The target is a bacterial YlxR domain-containing protein.

Target sequence: MPSVITRTCCACGAKLPQAEMRRISTKNGGNPNIDSGRKGAGRGAYLCFDAACVSKALQRKSLERALKLQNPLSNEFKNALRNAQ

Starting antibody Fv, with the heavy chain (HC) and light chain (LC) each numbered sequentially: VH: EVQLQESGPSLVKPSQTLSLTCSVTGDSITRREWSWIRKFPGNKLEYMGYISAYLRTHYHPSLKSRISITRDTSKNQYYLQLNSVTTEDTATYYCARYPPLYWGQGTSVTVSS VL: DIVLTQSPATLSVTPGDSVSLSCRASQSITDELHWYQQKSHESPRLLIKYASQRVSGIPSRFSGSGSGTDFTLSINSVETEDFGMYFCQQTIDYVLTFGGGTKLEIK

Computed backbone of the complex, before any changes:
Amino acid sequence: MPSVITRTCCACGAKLPQAEMRRISTKNGGNPNIDSGRKGAGRGAYLCFDAACVSKALQRKSLERALKLQNPLSNEFKNALRNAQ
Amino acid sequence: EVQLQESGPSLVKPSQTLSLTCSVTGDSITRREWSWIRKFPGNKLEYMGYISAYLRTHYHPSLKSRISITRDTSKNQYYLQLNSVTTEDTATYYCARYPPLYWGQGTSVTVSS
Amino acid sequence: DIVLTQSPATLSVTPGDSVSLSCRASQSITDELHWYQQKSHESPRLLIKYASQRVSGIPSRFSGSGSGTDFTLSINSVETEDFGMYFCQQTIDYVLTFGGGTKLEIK
């Protein structure tokens, strides 16, 4: 059987197959990117697709912490994350 | 272009189970979150809960002992069951896609002997 | 639960008036506040998402502002089709909650 890679959601802590989560990546703590193909280089963090996990991550600054971002998330990125499937 | 349509009984007797169906067209219920919301007489809205793409459910704590939300992906439908109803469950019930909420047509349910 | 308090409960106005509807949260919800309109015998319609983002197709006379705990929906020059109920809703927590509503009615 093919192996299943699991990751931990940076907001809720659930341990799930990575295919069931959104990957967000950054280069050297710069502006983050929603990595839909999961091919992005650099530090990555994983987040459930659930809208509640998106809200929790933004409230708790979970992505800033997990990605060691140099700056807080921009409003443009927050809106992109909220509008992503 | 997404459409949500509630169906089920308009009258249910106290102590019975209320069962409602939401039929979804124009989107797949295997994505996003699918909610039930009710509006009481007097215009009070209550978010009842949802089912997610990965079959996770979240219910309002006051309903947790009597509510169940399930789905059938082959029919593109999801369902509400509310056990042990009383007259205080009389409301208009909406299904809704989240986020943001895109509401169905609503169905009026009266709980009465 | 996060309580949303809407005021006033009723607002009686003449078409052409400009109005503001208030929604106050019991704790900070950042910008996670959304506004819905519900006319008689219709389903709620989303007007404003995330405090200030007008949804496509919503007339520009509707605008939203605020963050944290205090939020405002403004309607510049009310039209006859605007009368109805207005609800705020928060999405910062798993237990989503709605305000009690503001009825906008003709004077």

All structures and binding effects here come from a computer model's assessment of the interface, and none is measured.

## Candidate 1

The edit is HC R31N, in CDR-H1, where the arginine only grazes target Q85, the last residue of the target chain.

The candidate is predicted to bind more weakly than the starting design, which remains the reference. The model cannot place the variant on the target with confidence. Losing a positive charge near the target's C-terminus may matter, but so faint a contact does not really explain the result.

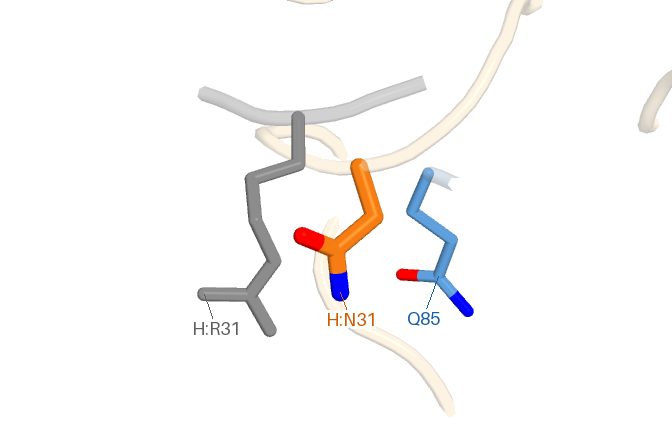
HC R31N near target Q85, with the old side chain in gray, the new one in orange and target residues in blue. These views use one predicted model apiece and draw its polar contacts as dashes; the text follows the consensus of the predictions, so the two can differ.

## Candidate 2

Two edits come together, HC Y54F and LC I92L. The tyrosine, in CDR-H2, rests against target loop residues E20 and F49. The isoleucine, in CDR-L3, lies against Q59 on a target helix.

Predicted affinity rises, and this candidate becomes the reference, carrying both edits forward. HC F54 and LC L92 keep their predecessors' partners, and HC Y50 gains a hydrogen bond to target D50. The hydroxyl at HC 54 appears dispensable, since the ring alone holds the same contacts. Either edit may allow a better fit, but their contributions cannot be separated.

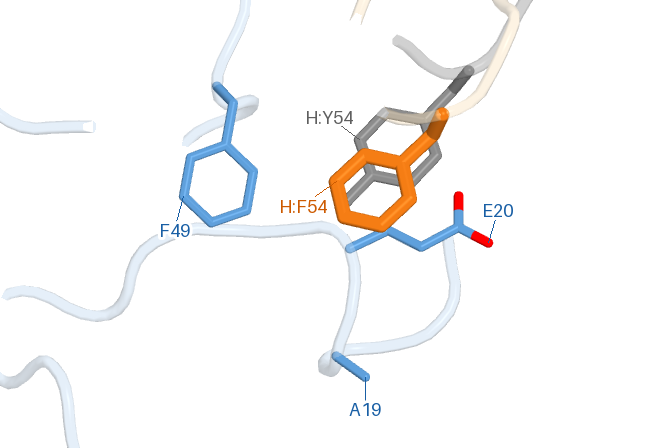
HC Y54F beside target A19, E20 and F49.

## Candidate 3

LC E32Y replaces a CDR-L1 glutamate that sits against target S55, hydrogen-bonds to it and forms a salt bridge with target R82.

This candidate ranks far worse than the reference. The tyrosine still lies against target S55 and R82, but the hydrogen bond and salt bridge are gone, as is the contact between LC T30 and target Q59. The likely reason is that a carboxylate serves both a hydroxyl and a positive charge here, and a bulky neutral ring is a poor substitute.

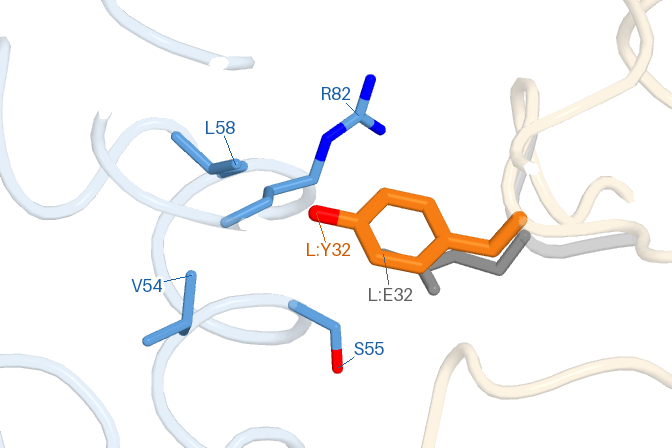
LC E32Y among target V54, S55, L58 and R82.

## Candidate 4

HC F54L exchanges the ring that meets target E20 and F49 for a branched aliphatic side chain.

Predicted affinity falls sharply, and the edit is dropped. The model finds no reliable binding arrangement, so the leucine's contacts cannot be read. Tyrosine and phenylalanine both work here, which suggests that the site needs a broad aromatic face beside target F49 and that hydrophobicity alone is not enough.

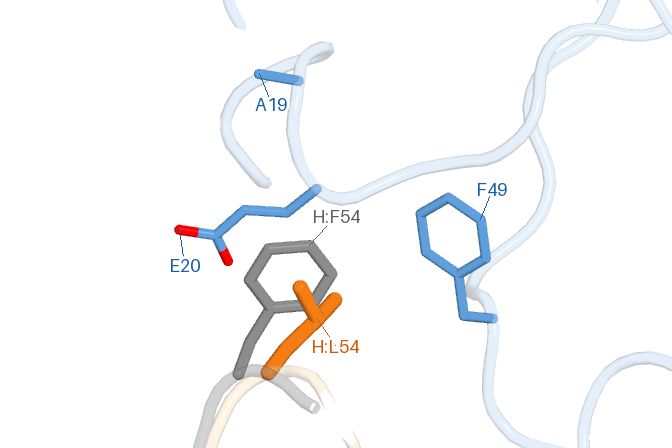
HC F54L laid onto the reference pose, with target A19, E20 and F49.

## Candidate 5

LC L92P and LC Y94E both alter CDR-L3. The leucine contacts target Q59, while the tyrosine lies over target D50 and A52.

The pair is expected to reduce affinity, so the reference stands. LC P92 only brushes target A52, S55 and K56, and LC E94 has no lasting partner. LC D93 gains a salt bridge with target R60, but the backbone hydrogen bond from LC T91 to target S55 disappears. Proline may distort the loop, and glutamate may be repelled by target D50. Either could account for the decline.

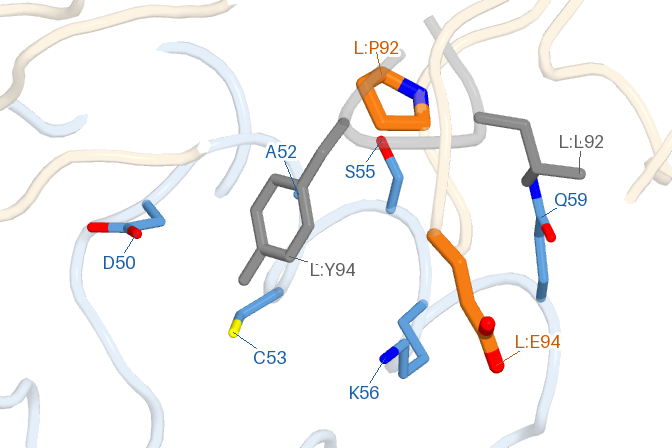
LC L92P and Y94E with target D50, A52, C53, S55, K56 and Q59.

## Candidate 6

HC R32E reverses the charge of a CDR-H1 residue that leans against target Q85.

The variant is predicted to bind much more weakly and is set aside. Its position on the target is too uncertain to give contacts. One possibility is that an acid is unwelcome near the carboxylate ending the target chain, especially with HC E33 next door. That would not by itself mean that arginine is required.

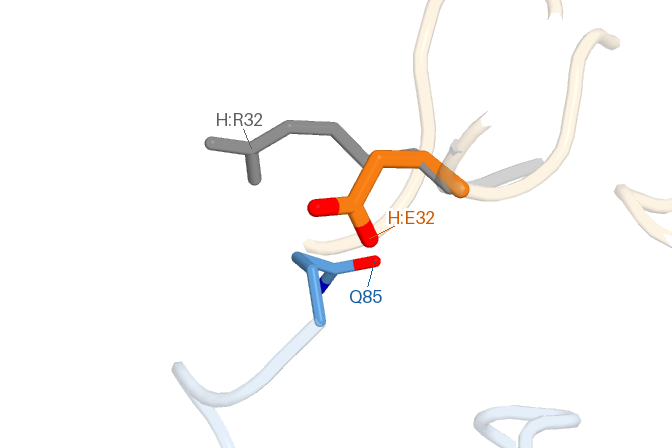
HC R32E laid onto the reference pose, near target Q85.

## Candidate 7

This candidate combines HC R32N and HC E33W. The arginine touches target Q85. The glutamate sits against target D50 and A51 and hydrogen-bonds to the A51 backbone, despite sharing a negative charge with D50.

It is far inferior by the score, and neither edit is kept. No dependable complex emerges. Tryptophan may be too large for the space at the start of the target helix, and it cannot accept a hydrogen bond as glutamate does. The asparagine may also contribute, as neither edit appears alone.

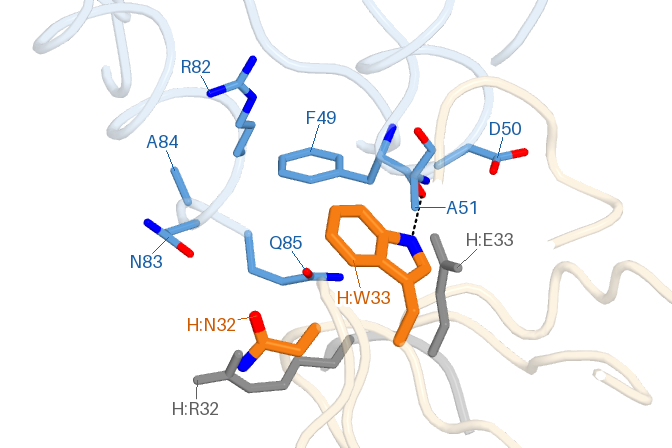
HC R32N and E33W with target F49, D50, A51, R82, N83, A84 and Q85.

## Candidate 8

The edit is HC S52R, in CDR-H2, where the small serine makes only marginal contact with target D50.

This candidate is predicted to bind more tightly and takes over as the reference. The arginine lies along target F49 and D50 and forms a salt bridge with D50, while HC R56 loses its own bridge to that residue. CDR-L3 also engages further: LC L92 meets target S55, LC D93 pairs with target K56, and LC Y94 reaches target C53. Arginine probably suits the site because its long stem can rest on the target loop while its charged tip meets the aspartate.

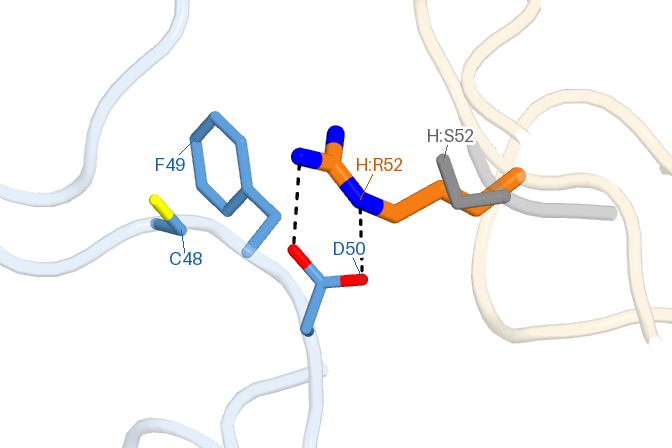
HC S52R next to target C48, F49 and D50.

## Candidate 9

HC A53R lengthens the next CDR-H2 residue, an alanine with no consistent contact to the target.

Predicted affinity is essentially unchanged, and the reference stays. The arginine reaches target F49 and hydrogen-bonds to the backbone of target Q85. These contacts bring no clear gain, perhaps because they only offset the cost of ordering and desolvating a flexible, charged side chain.

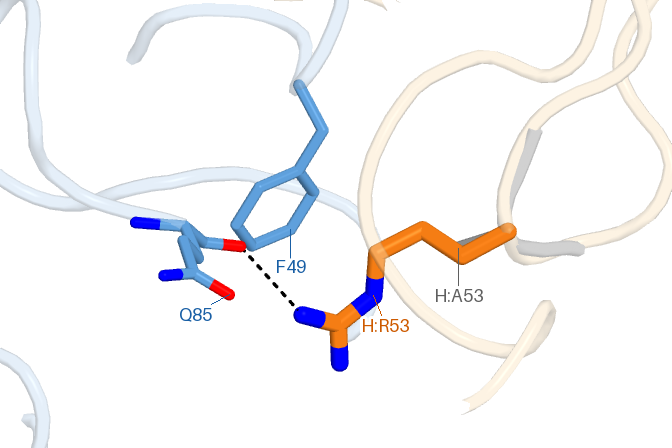
HC A53R with target F49 and Q85.

## Candidate 10

HC E33V is paired with HC P99H. The glutamate hydrogen-bonds to the backbone of target A51, close to the like charge of target D50. The proline, in CDR-H3, presses against A51.

Predicted affinity drops steeply, and both edits are discarded. The model is unsure how this variant would dock. Valine removes the charge conflict but cannot make the hydrogen bond, while histidine may crowd target A51 or reshape CDR-H3. The loss cannot be assigned to either edit.

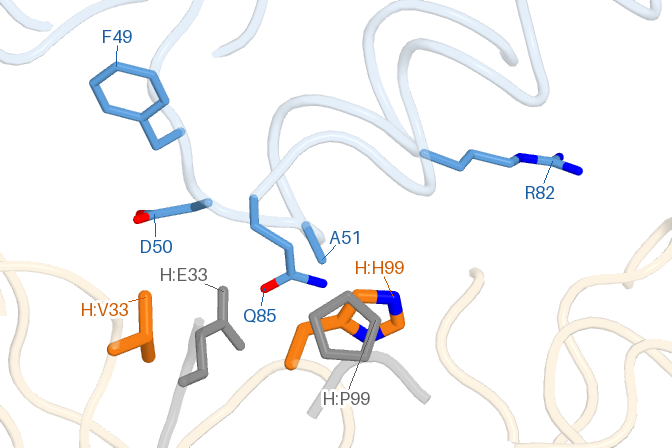
HC E33V and P99H with target F49, D50, A51, R82 and Q85.

## Candidate 11

HC E33Q swaps the same glutamate, bonded to the target A51 backbone and near target D50, for its neutral amide counterpart.

The candidate ranks level with the reference and is not adopted. Glutamine keeps the hydrogen bond and removes the like-charge pairing, so that repulsion seems to cost little. The hydrogen bond may matter more than the charge. This also fits the tryptophan and valine variants, though each of those carries a second edit.

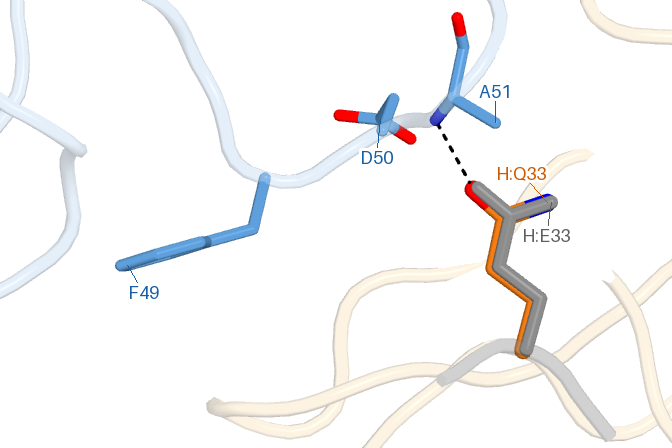
HC E33Q beside target F49, D50 and A51.

## Candidate 12

HC A53R returns, now with LC T91G. The alanine has no regular target partner, and the threonine, in CDR-L3, hydrogen-bonds to target S55 through its backbone.

Together the edits are expected to enhance affinity, and both pass into the new reference. HC R53 lies against target F49, and LC G91 preserves the backbone bond to target S55. Since HC A53R alone makes no clear difference, the gain seems to involve the glycine, either by itself or in concert with the arginine. Glycine may let CDR-L3 settle more easily against the helix, but its contacts offer no explanation.

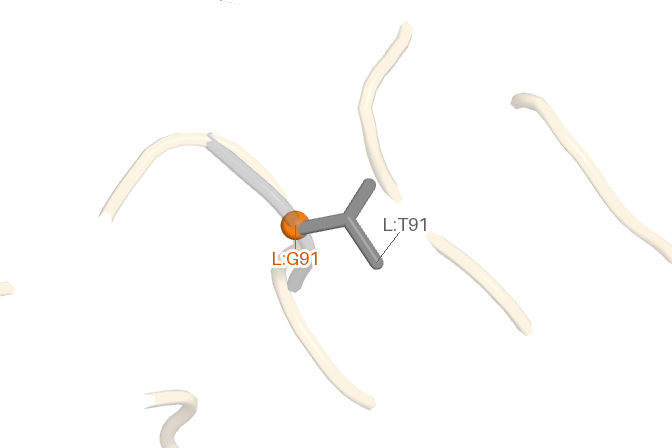
A close-up of LC T91G, with no target residue near enough to be drawn.

## Candidate 13

LC Y94R replaces a tyrosine that now spans target D50, A52, C53 and K56.

Predicted affinity holds about steady, and the tyrosine is retained. The arginine still touches target D50 and A52 and adds a salt bridge with D50, but gives up C53 and K56. HC H58 loses its hydrogen bond to target D50, and HC R32 its contact with target Q85. The new charge pair seems to be traded against these losses, perhaps because D50 already has several partners.

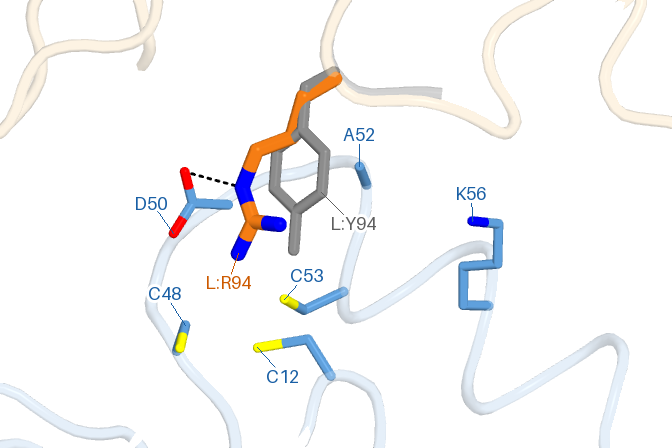
LC Y94R among target C12, C48, D50, A52, C53 and K56.

## Candidate 14

HC R32P puts a proline in place of the CDR-H1 arginine lying against target Q85.

The variant is predicted to bind about as tightly as the reference, which is kept. Proline only skims target Q85, and the hydrogen bond between HC H58 and target D50 is lost. In this design, then, HC 32 appears to need neither a positive charge nor much contact. The earlier loss with glutamate may reflect the added acid more than the missing arginine, although the reference has changed since.

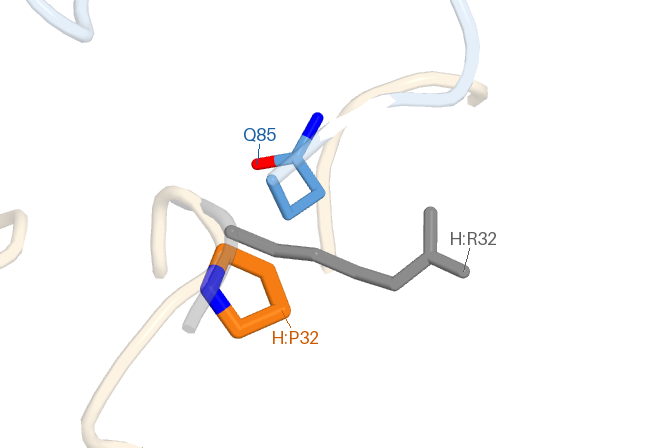
HC R32P near target Q85.

## Candidate 15

HC Y98I accompanies LC Y94R. The CDR-H3 tyrosine rests on target A51, and the CDR-L3 tyrosine covers target D50, A52, C53 and K56.

The ranking hardly moves, and neither edit goes forward. HC I98 makes only slight contact with target A51. LC R94 again bridges to target D50 and touches A52, while HC E33 gains contact with D50 and HC H58 loses its bond to it. As LC Y94R is roughly neutral alone, the ring at HC 98 appears to contribute little in this setting.

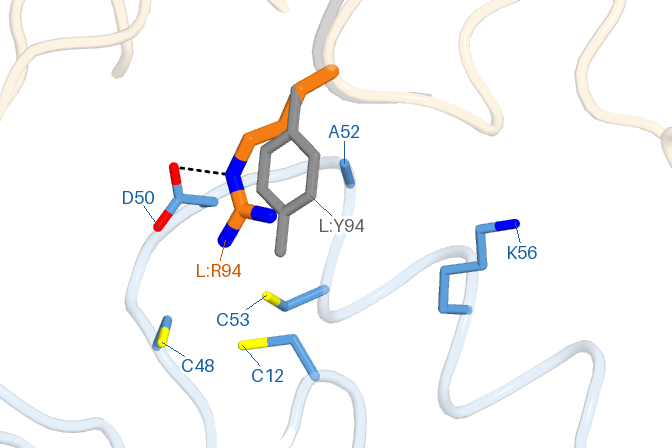
LC Y94R, one of the two edits, with target C12, C48, D50, A52, C53 and K56.

## Candidate 16

LC T30S is combined with LC Y94R. The CDR-L1 threonine lies against target Q59, and the tyrosine against target D50, A52, C53 and K56.

No clear change in affinity is predicted, so the reference is unchanged. The smaller serine scarcely reaches target Q59. LC R94 repeats its salt bridge with target D50 and its contact with A52, again without the HC H58 hydrogen bond. The threonine's methyl group therefore seems to be a minor part of the interface.

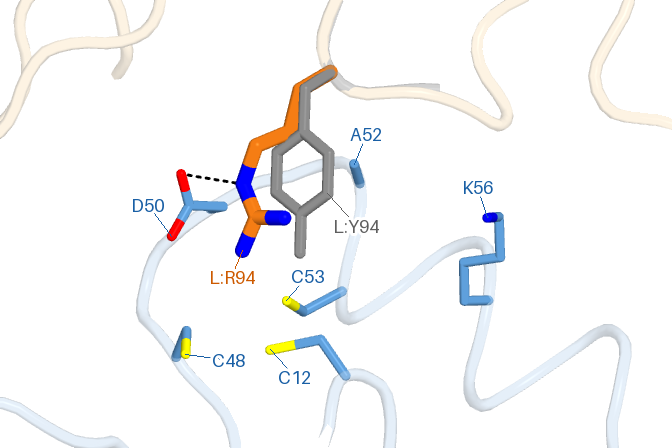
LC Y94R, the CDR-L3 edit of this pair, beside target C12, C48, D50, A52, C53 and K56.

## The resulting design

Candidate 12 is the best overall, carrying HC S52R, A53R and Y54F with LC T91G and I92L. It ranks far better than the starting design, and its interface is modelled with confidence.

Final sequence: VH: EVQLQESGPSLVKPSQTLSLTCSVTGDSITRREWSWIRKFPGNKLEYMGYIRRFLRTHYHPSLKSRISITRDTSKNQYYLQLNSVTTEDTATYYCARYPPLYWGQGTSVTVSS VL: DIVLTQSPATLSVTPGDSVSLSCRASQSITDELHWYQQKSHESPRLLIKYASQRVSGIPSRFSGSGSGTDFTLSINSVETEDFGMYFCQQGLDYVLTFGGGTKLEIK

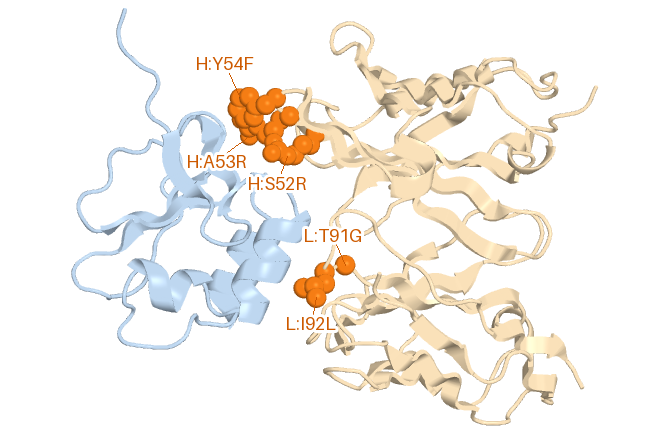
The whole final complex, with the target in pale blue, the binder in pale orange and the side chains that differ from the start as orange spheres.

## What the predictions favor

At the target's F49–D50 loop, the predictions favor an aromatic ring at HC 54, against target E20 and F49, and an arginine at HC 52 to pair with target D50. HC Y50 and H58 also hydrogen-bond to D50, and a further salt bridge from LC 94 brings no net gain. HC 33 suits glutamate or glutamine, both able to bond to the target A51 backbone.

Along the target helix from A51 to Q59, they favor a CDR-L3 that keeps the LC 91 backbone bond to S55. The best design has glycine there, adopted together with HC R53, followed by leucine against the helix, aspartate paired with target K56, and tyrosine. LC 32 needs its acid to engage target S55 and R82, with LC D31 also pairing with R82. HC 98 and LC 30 appear more forgiving.

The clearest things to avoid are leucine at HC 54, tyrosine at LC 32, glutamate at HC 32 and, less severely, asparagine at HC 31. Tryptophan or valine at HC 33, asparagine at HC 32, histidine at HC 99, proline at LC 92 and glutamate at LC 94 are also suspect, though each is disfavored only as part of a pair.